Side-chain swaps in a minibinder against a Streptomyces acetyltransferase

The binder covers a patch of a Streptomyces acetyltransferase formed by a helix with several exposed alanines, a nearby loop and the edge of a sheet. Glutamates lie along the margin of this patch. The binder, 64 residues long, meets it mainly through its first two helices. Every structure and effect described here comes from a computed model of the complex, and none is measured.

Target sequence: MSKAASAEALLIRPRGSGDLAQAAAALVAVHEADGYPVEGVSQPEAWLSPSGLMAAWVAEQSGLIVGHVAISRPTGGRTGTLERLFVLPAARGRGAAERLIRVAEGFAQAHRLGLVLEVLAKDTAAIRLYRRLGWTETGRRTHHLDSGDSYPSLTFSAPSPAEPVGTA

Starting binder sequence: QLSDREQAYQYFVERFQEMSAEEVLEFMLQFFRITGNAKLLLYIFENMSPEQRKELLEELRRRQ

The predicted pose of the binder on its target:
């Protein structure tokens, strides 16, 4: 049995400007392992700061960034998009993705922002996680790449705050 | 034409040229400790300028 890296406390914190290089390196390592993002990682720091970026958080373990999530709001409406969620393979199984999602949900609730996401249908572990956390599937789409490749995807909405804004 | 992975690695070669040798070394040590993945680190080391490589090796020597 080889000696495994110590499972130190996982810290979830806001992403700072000094974090981008390490977050991008983590993204490249995730892409090497999983093929995520399917768009590729040729400009990884730019990919981590999508149009309308509102907030981002990192998961940190032993001084290294091991996970990431962001909320974007490209149109300035009352709905944000949870995106750029990933965790290094070596750091999985410790609840990092759940904690990142919960921090993003808390931010959206504090800003009275609805929260949605889109996930590739093949990402079945992520889909199970979102459902377990109370997210509700709202539709199906096709995610198109500039290459001409396409992937079926699902859309989800976060659980409402204690006082939902819905109509009907 | 470079593969998508090679383009990302080249991006880090350029990015780390803007960082101090201490910052680069600390990143490399922490990344390897947590992931065990040396591919990115070796690519960066093999493609950095001779001047930066010298500064990195001097920083490593200072830590001994």
């Amino acid at each position: 049995m080889s000696k495994a890296a110590s499972a130190e406390a996982l810290l979830i914190r806001p992403r700072g400007s000094g974090d981008l290089a390490q977050a991008a390196a983590a993204l490249v390592a995730v892409h090497e392992a999983d093929g995520y993002p399917v768009e590729g990682v040729s400009q990884p720091e730019a990919w981590l700061s999508p149009s309308g970026l509102m907030a981002a958080w990192v998961a940190e373990q032993s001084g290294l960034i091991v996970g990431h999530v962001a909320i974007s709001r490209p149109t300035g409406g009352r709905t944000g998009t949870l995106e750029r969620l990933f965790v290094l393979p070596a750091a999985r199984g410790r609840g990092a993705a759940e904690r990142l999602i919960r921090v993003a949900e808390g931010f959206a609730q504090a800003h009275r922002l609805g929260l949605v996401l889109e996930v590739l249908a093949k990402d079945t572990a992520a889909i199970r996680l979102y459902r377990r956390l109370g997210w509700t599937e709202t539709g199906r789409r096709t995610h198109h790449l500039d290459s001409g490749d396409s992937y079926p995807s699902l859309t989800f909405s976060a659980p409402s705050p204690a006082e939902p804004v819905g109509t009907a | 034409q470079l593969s998508d992975r090679e383009q990302a690695y080249q991006y880090f070669v350029e990015r780390f040229q803007e960082m101090s040798a201490e910052e680069v070394l600390e990143f490399m040590l922490q990344f390897f400790r947590i992931t065990g993945n040396a591919k990115l680190l070796l690519y960066i080391f093999e493609n950095m300028s001779p001047e930066q490589r010298k500064e990195l090796l001097e920083e490593l020597r200072r830590r001994q």

Each mutant is built from the best design so far, called the parent, and compared with it.

The mutant combining F12L and L40D is predicted to bind far worse. In the parent, Phe12 of the first helix lies across target Ala24, Ala25, Val28 and Pro44, while Leu40 of the third helix also touches Ala25. The mutant cannot be placed reliably, so its contacts are unknown. A carboxylate may be costly beside this nonpolar surface, but the two swaps cannot be separated, and neither is kept.

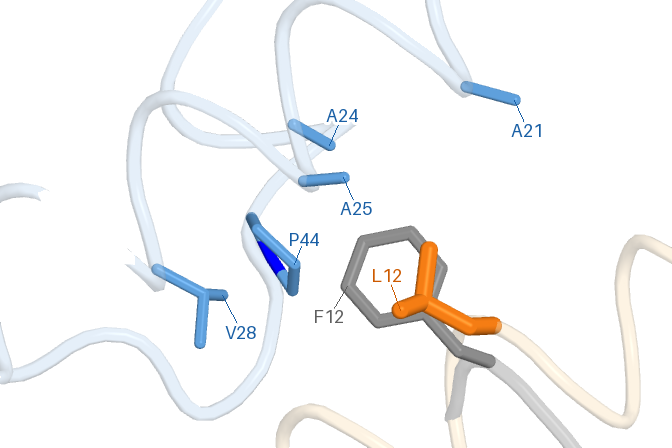
F12L near target Ala24, Ala25, Val28 and Pro44, with the mutant laid onto the parent's pose, the old side chain gray, the new one orange and target residues blue. Only one of the repeated predictions is pictured each time, with dashes for its possible hydrogen bonds; the text counts only contacts that most of the models share.

Y11L together with F12V comes out ahead in the prediction. Binder Tyr11 touches target Pro44 and hydrogen bonds to Glu45, whereas Leu11 rests against Gln43. The smaller Val12 keeps target Ala24 and Ala25 but gives up Val28 and Pro44. Binder Ala8 now reaches Pro44 and Phe16 reaches Ala21, which suggests that removing the rings lets the first helix settle differently. Both swaps enter the parent, and their separate shares are unknown.

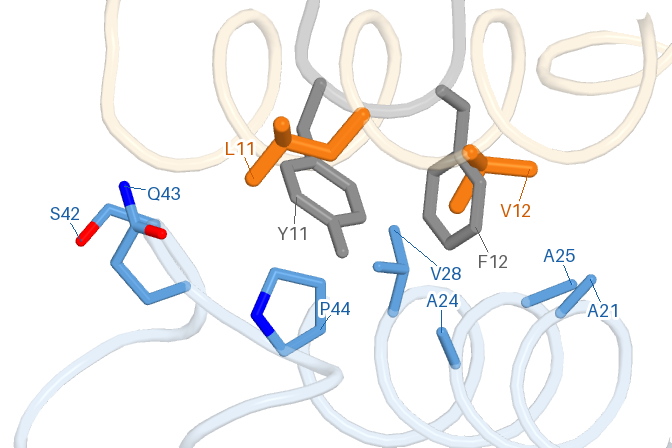
Y11L and F12V beside target Ala24, Ala25, Gln43 and Pro44.

R5M is expected to enhance affinity greatly. Arg5, near the start of the first helix, forms a salt bridge with target Glu32, while Met5 lies against both His31 and Glu32. Binder Lys39 takes over the salt bridge, and Ala8 and Phe16 gain contact with target Val28 and Ala25, respectively. Methionine plausibly adds flexible nonpolar cover while the glutamate still has a charged partner. The swap is carried forward.

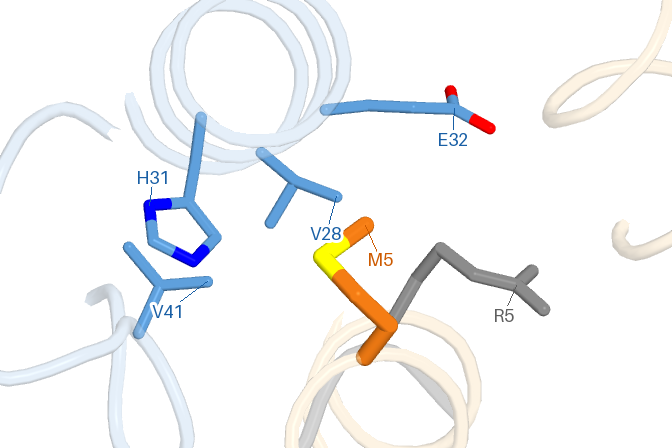
R5M with target Val28, His31, Glu32 and Val41.

With Y9L and V12Y, the design falls far behind in the prediction. The parent's Tyr9 touches target Val28 and hydrogen bonds to Glu32, and its Val12 sits on Ala24 and Ala25. No dependable binding arrangement emerges for the mutant. Leucine cannot make that hydrogen bond, and tyrosine may crowd the alanines, although the starting design does accommodate a ring at position 12. The parent is unchanged.

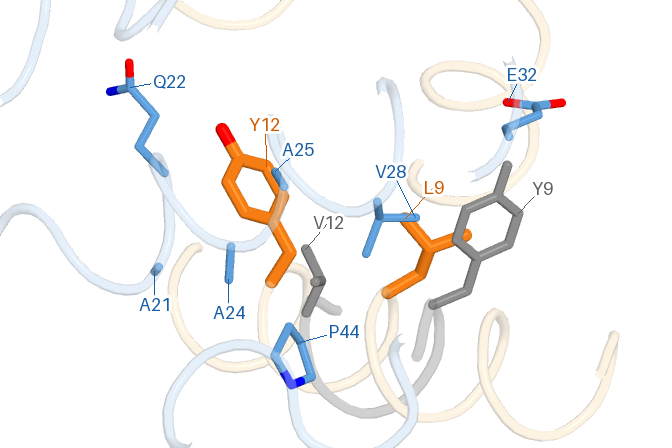
V12Y and Y9L near target Ala24, Ala25, Val28 and Glu32.

The pair Y9E and Q30H is expected to hurt badly and is dropped. Binder Glu9 only grazes target Val28 and loses the hydrogen bond to Glu32, whose negative charge may repel it. On the second helix, His30 bonds to the backbone of target Ser62, which Gln30 hardly reaches, but binder Arg33 loses a salt bridge to target Glu8. Both mutants lacking Tyr9 fare poorly, which hints at its importance without isolating it.

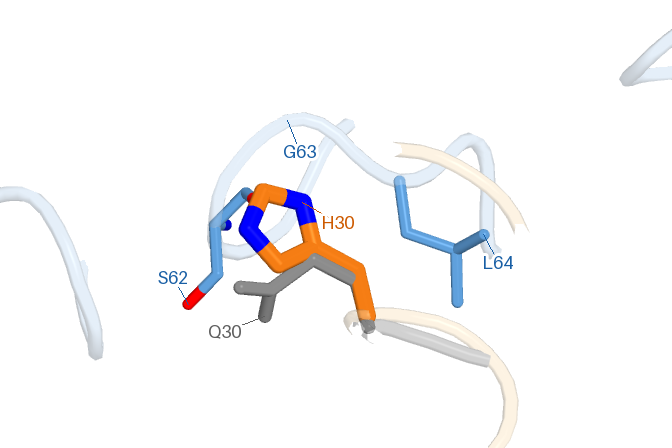
Q30H beside target Ser62, Gly63 and Leu64.

F27V is predicted to bind much worse and is not kept. From the second helix, Phe27 spans target Gln22, Ala25 and Leu64, linking the target's helix to its sheet. Val27 reaches only Gln22, and binder Val12 also loses target Ala24. Valine is just as nonpolar in character, so the likely cause is its lack of size and reach.

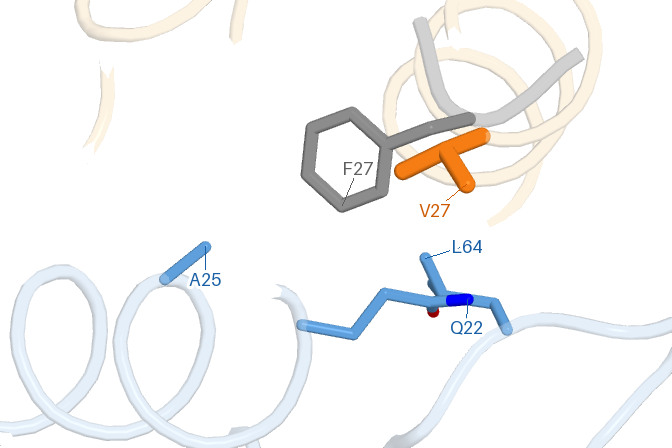
F27V with target Gln22, Ala25 and Leu64.

The swap F16L is expected to reduce affinity. Phe16, late in the first helix, covers target Ala21 and Ala25, whereas Leu16 holds no consistent contact, and binder Leu11 loses target Gln43. Alanines project very little from a helix, and a broad ring probably reaches them where leucine falls short. Phenylalanine stays.

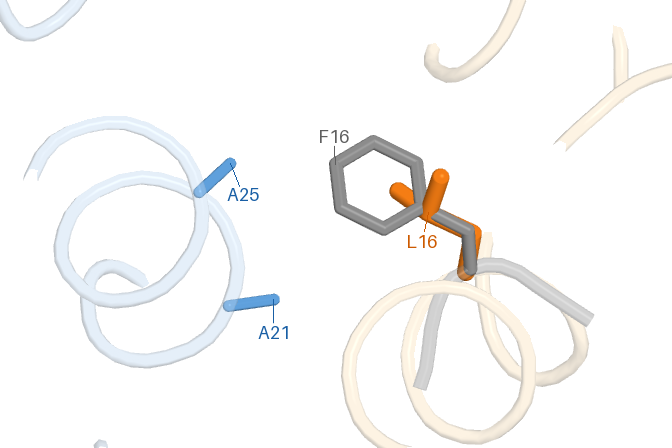
F16L opposite target Ala21 and Ala25.

M5N comes out behind in the prediction. Where the parent's Met5 rests on target His31 and Glu32, Asn5 merely brushes His31 and Val41, and binder Ala8 loses target Val28. The short amide seems unable to supply the cover that methionine gives, and the parent retains Met5.

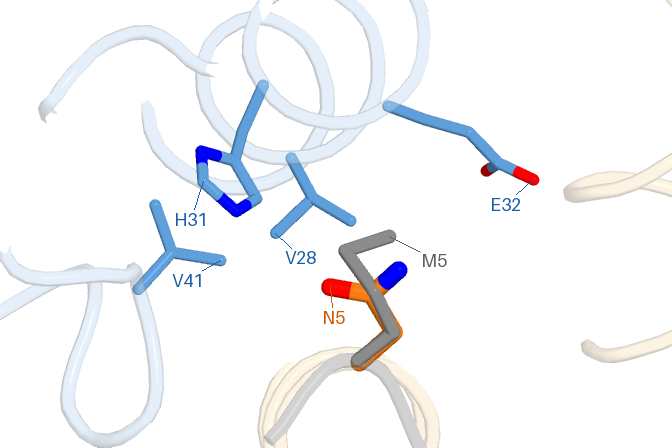
M5N among target Val28, His31, Glu32 and Val41.

Combining M5Y with N37H gives a mutant predicted to bind worse. Binder Tyr5 adds target Val28 to methionine's contacts and hydrogen bonds to His31 and to the backbone of His31 and Glu32. In a binder loop, His37 bonds to Glu32, which Asn37 scarcely meets. However, binder Ala8, Leu11 and Phe16 lose target Val28, Pro44 and Ala25, respectively. The local gains may come at the expense of the fit along the first helix, and neither swap is kept.

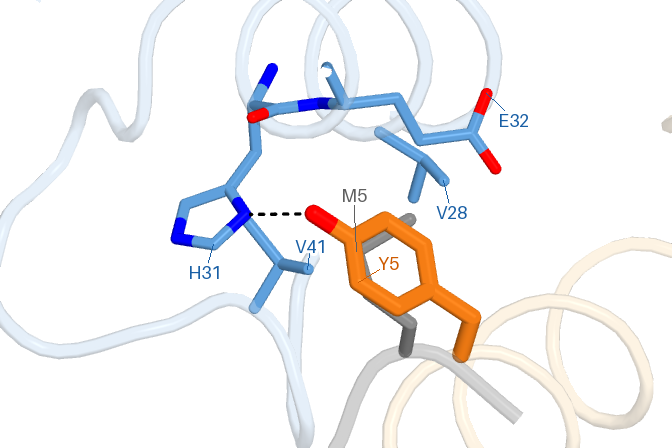
M5Y against target Val28, His31 and Glu32.

L40Q is expected to hurt. Like Leu40, binder Gln40 touches target Ala25, and it adds a hydrogen bond to that residue's backbone and a contact with Val28. Meanwhile, binder Phe16 loses Ala25 and Met5 loses target His31. Burying an amide, which must shed its water, may cost more than the new bond returns. Leucine remains.

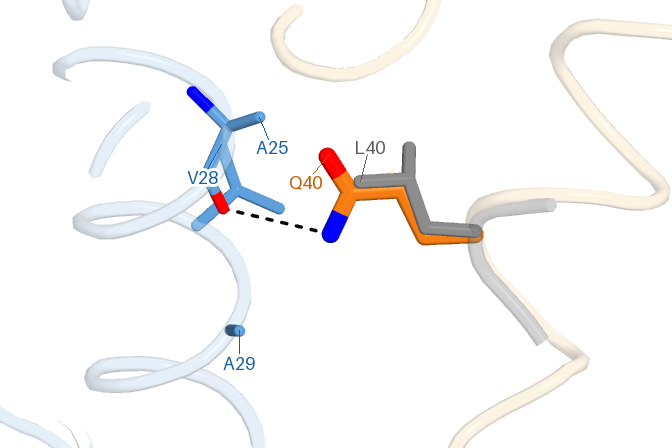
L40Q beside target Ala25, Val28 and Ala29.

The prediction puts the mutant with M5T and R15N far behind. Binder Thr5 makes only glancing contact with target Val28 and Glu32, echoing the poor reach of asparagine there. In the first helix, Asn15 trades the salt bridge from Arg15 to target Glu45 for a hydrogen bond and touches Ala21, while binder Phe16 loses target Ala25. Either swap could account for the decline, and both are discarded.

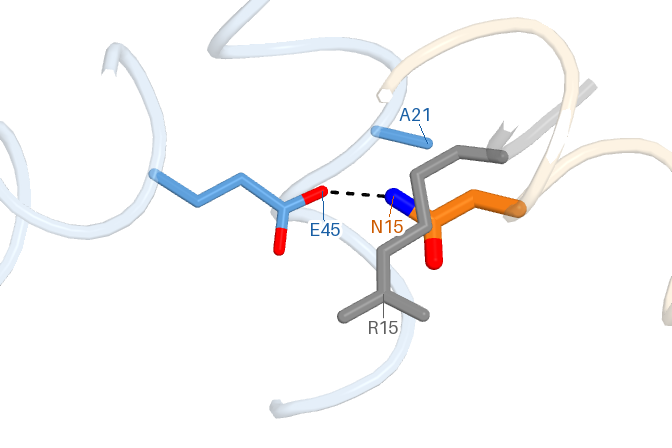
R15N with target Ala21 and Glu45.

A8Y is predicted to bind worse. The parent's Ala8 fits against target Val28 and Val41. Tyr8 keeps these, extends to His31, Gly40 and Ser42, and hydrogen bonds to the Val41 backbone. Other contacts shift both ways: binder Val12 gains target Val28, for example, while Leu40 loses Ala25. The contacts alone do not explain the outcome, though the large ring may disturb a close fit. Alanine is retained.

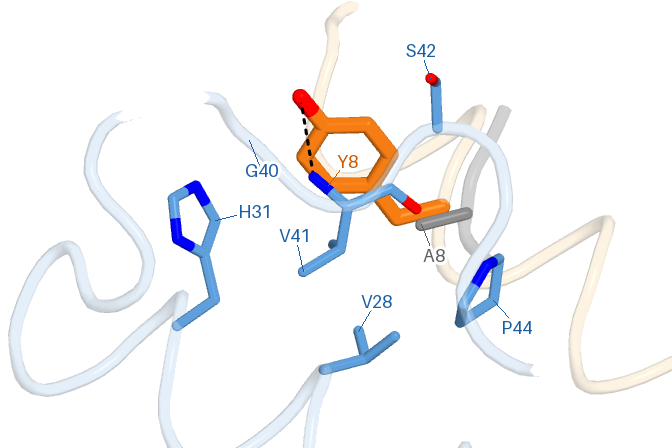
A8Y among target Val28, His31, Gly40, Val41 and Ser42.

T35W is expected to reduce affinity sharply and is left out. At the end of the second helix, Thr35 touches target Ala90, and Trp35 spreads further over Ala29, Ala33 and Pro89. No lost contact accounts for the result. One possibility is that the bulky indole fits only with strain.

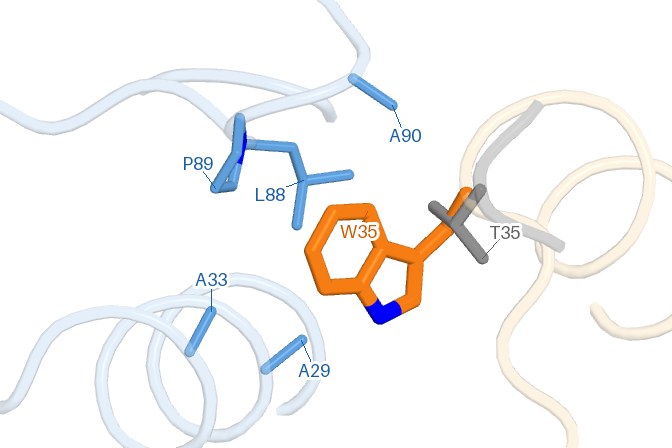
T35W near target Ala29, Ala33, Pro89 and Ala90.

R15Y paired with I34E comes out far behind in the prediction. Binder Tyr15 touches target Ala21 and replaces the salt bridge to Glu45 with a hydrogen bond. On the second helix, Ile34 lies against target Gln61 and Leu64, while Glu34 keeps Leu64, loses Gln61 and forms a salt bridge with Arg94. A charge beside Leu64 may be unfavorable despite that pairing, but the effect cannot be assigned to one swap. The parent stands.

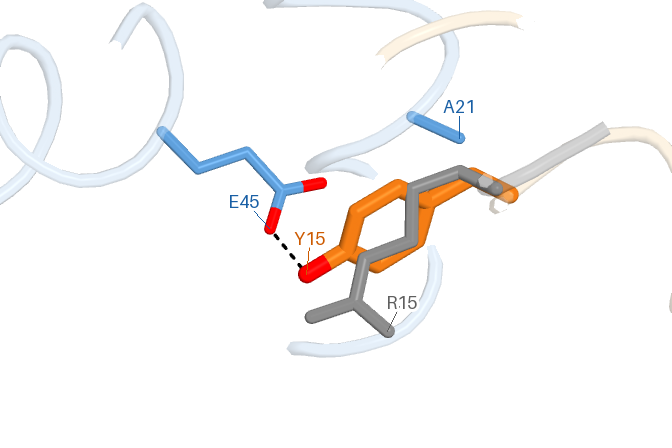
R15Y beside target Ala21 and Glu45.

For F27H with G36S, the prediction is much worse binding. The parent's Phe27 bridges target Gln22, Ala25 and Leu64, while Gly36, in a binder loop, has no lasting target contact. The mutant's position on the target is too uncertain to interpret. Histidine is smaller and more polar than phenylalanine, and serine may resist a turn that glycine allows, so either could contribute. Neither is adopted.

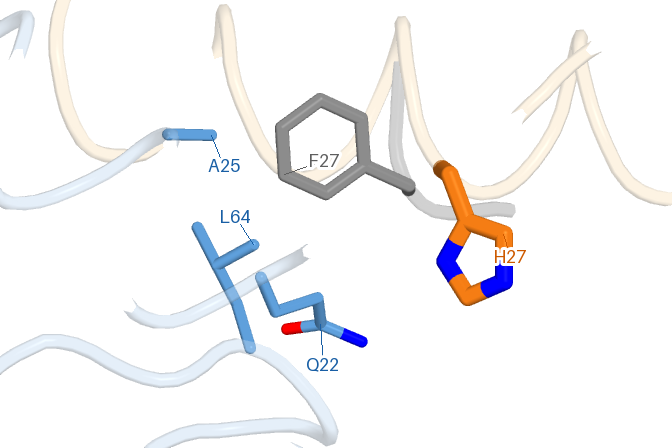
F27H near target Gln22, Ala25 and Leu64.

R15L is expected to help. Binder Leu15 gives up the salt bridge that Arg15 makes with target Glu45, but still lies against that residue and adds Ala21, although binder Met5 loses target His31. An exposed salt bridge may be worth less here than nonpolar cover of the alanine. Asparagine and tyrosine also reach Ala21, but they carry polar groups and appear only alongside other swaps. Leu15 enters the parent.

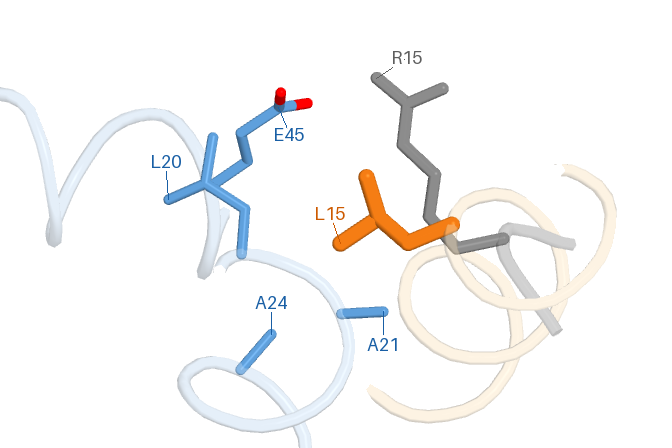
R15L with target Leu20, Ala21, Ala24 and Glu45.

The best design overall carries R5M, Y11L, F12V and R15L, all in the first helix. It is predicted to bind far better than the starting design, and its interface is modelled with confidence.

Final binder sequence: QLSDMEQAYQLVVELFQEMSAEEVLEFMLQFFRITGNAKLLLYIFENMSPEQRKELLEELRRRQ

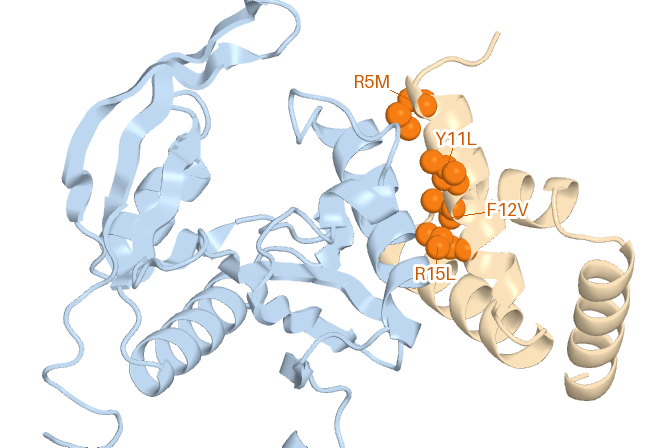
The final complex, with the target pale blue, the binder pale orange and the side chains that differ from the start shown as orange spheres.

Taken together, the predictions favor a close nonpolar fit over target Ala21, Ala24, Ala25, Val28 and Leu64. On the binder, they favor phenylalanine at positions 16 and 27 for reach, alanine at 8, flexible methionine at 5, and leucine at 15 and 40. Leu11 and Val12 are supported as a pair. Tyr9 and Lys39 provide polar partners for target Glu32, and Ile34 covers Leu64, though no single swap tests these roles.

The predictions disfavor smaller side chains at binder positions 16 and 27, bulky rings at 8 and 35, and polar replacements at 5 and 40. Acidic residues at 9, 34 and 40 are also suspect, on the evidence of paired swaps only. On this surface, an added hydrogen bond or salt bridge is no assurance of better predicted binding, especially when neighboring nonpolar contacts are lost.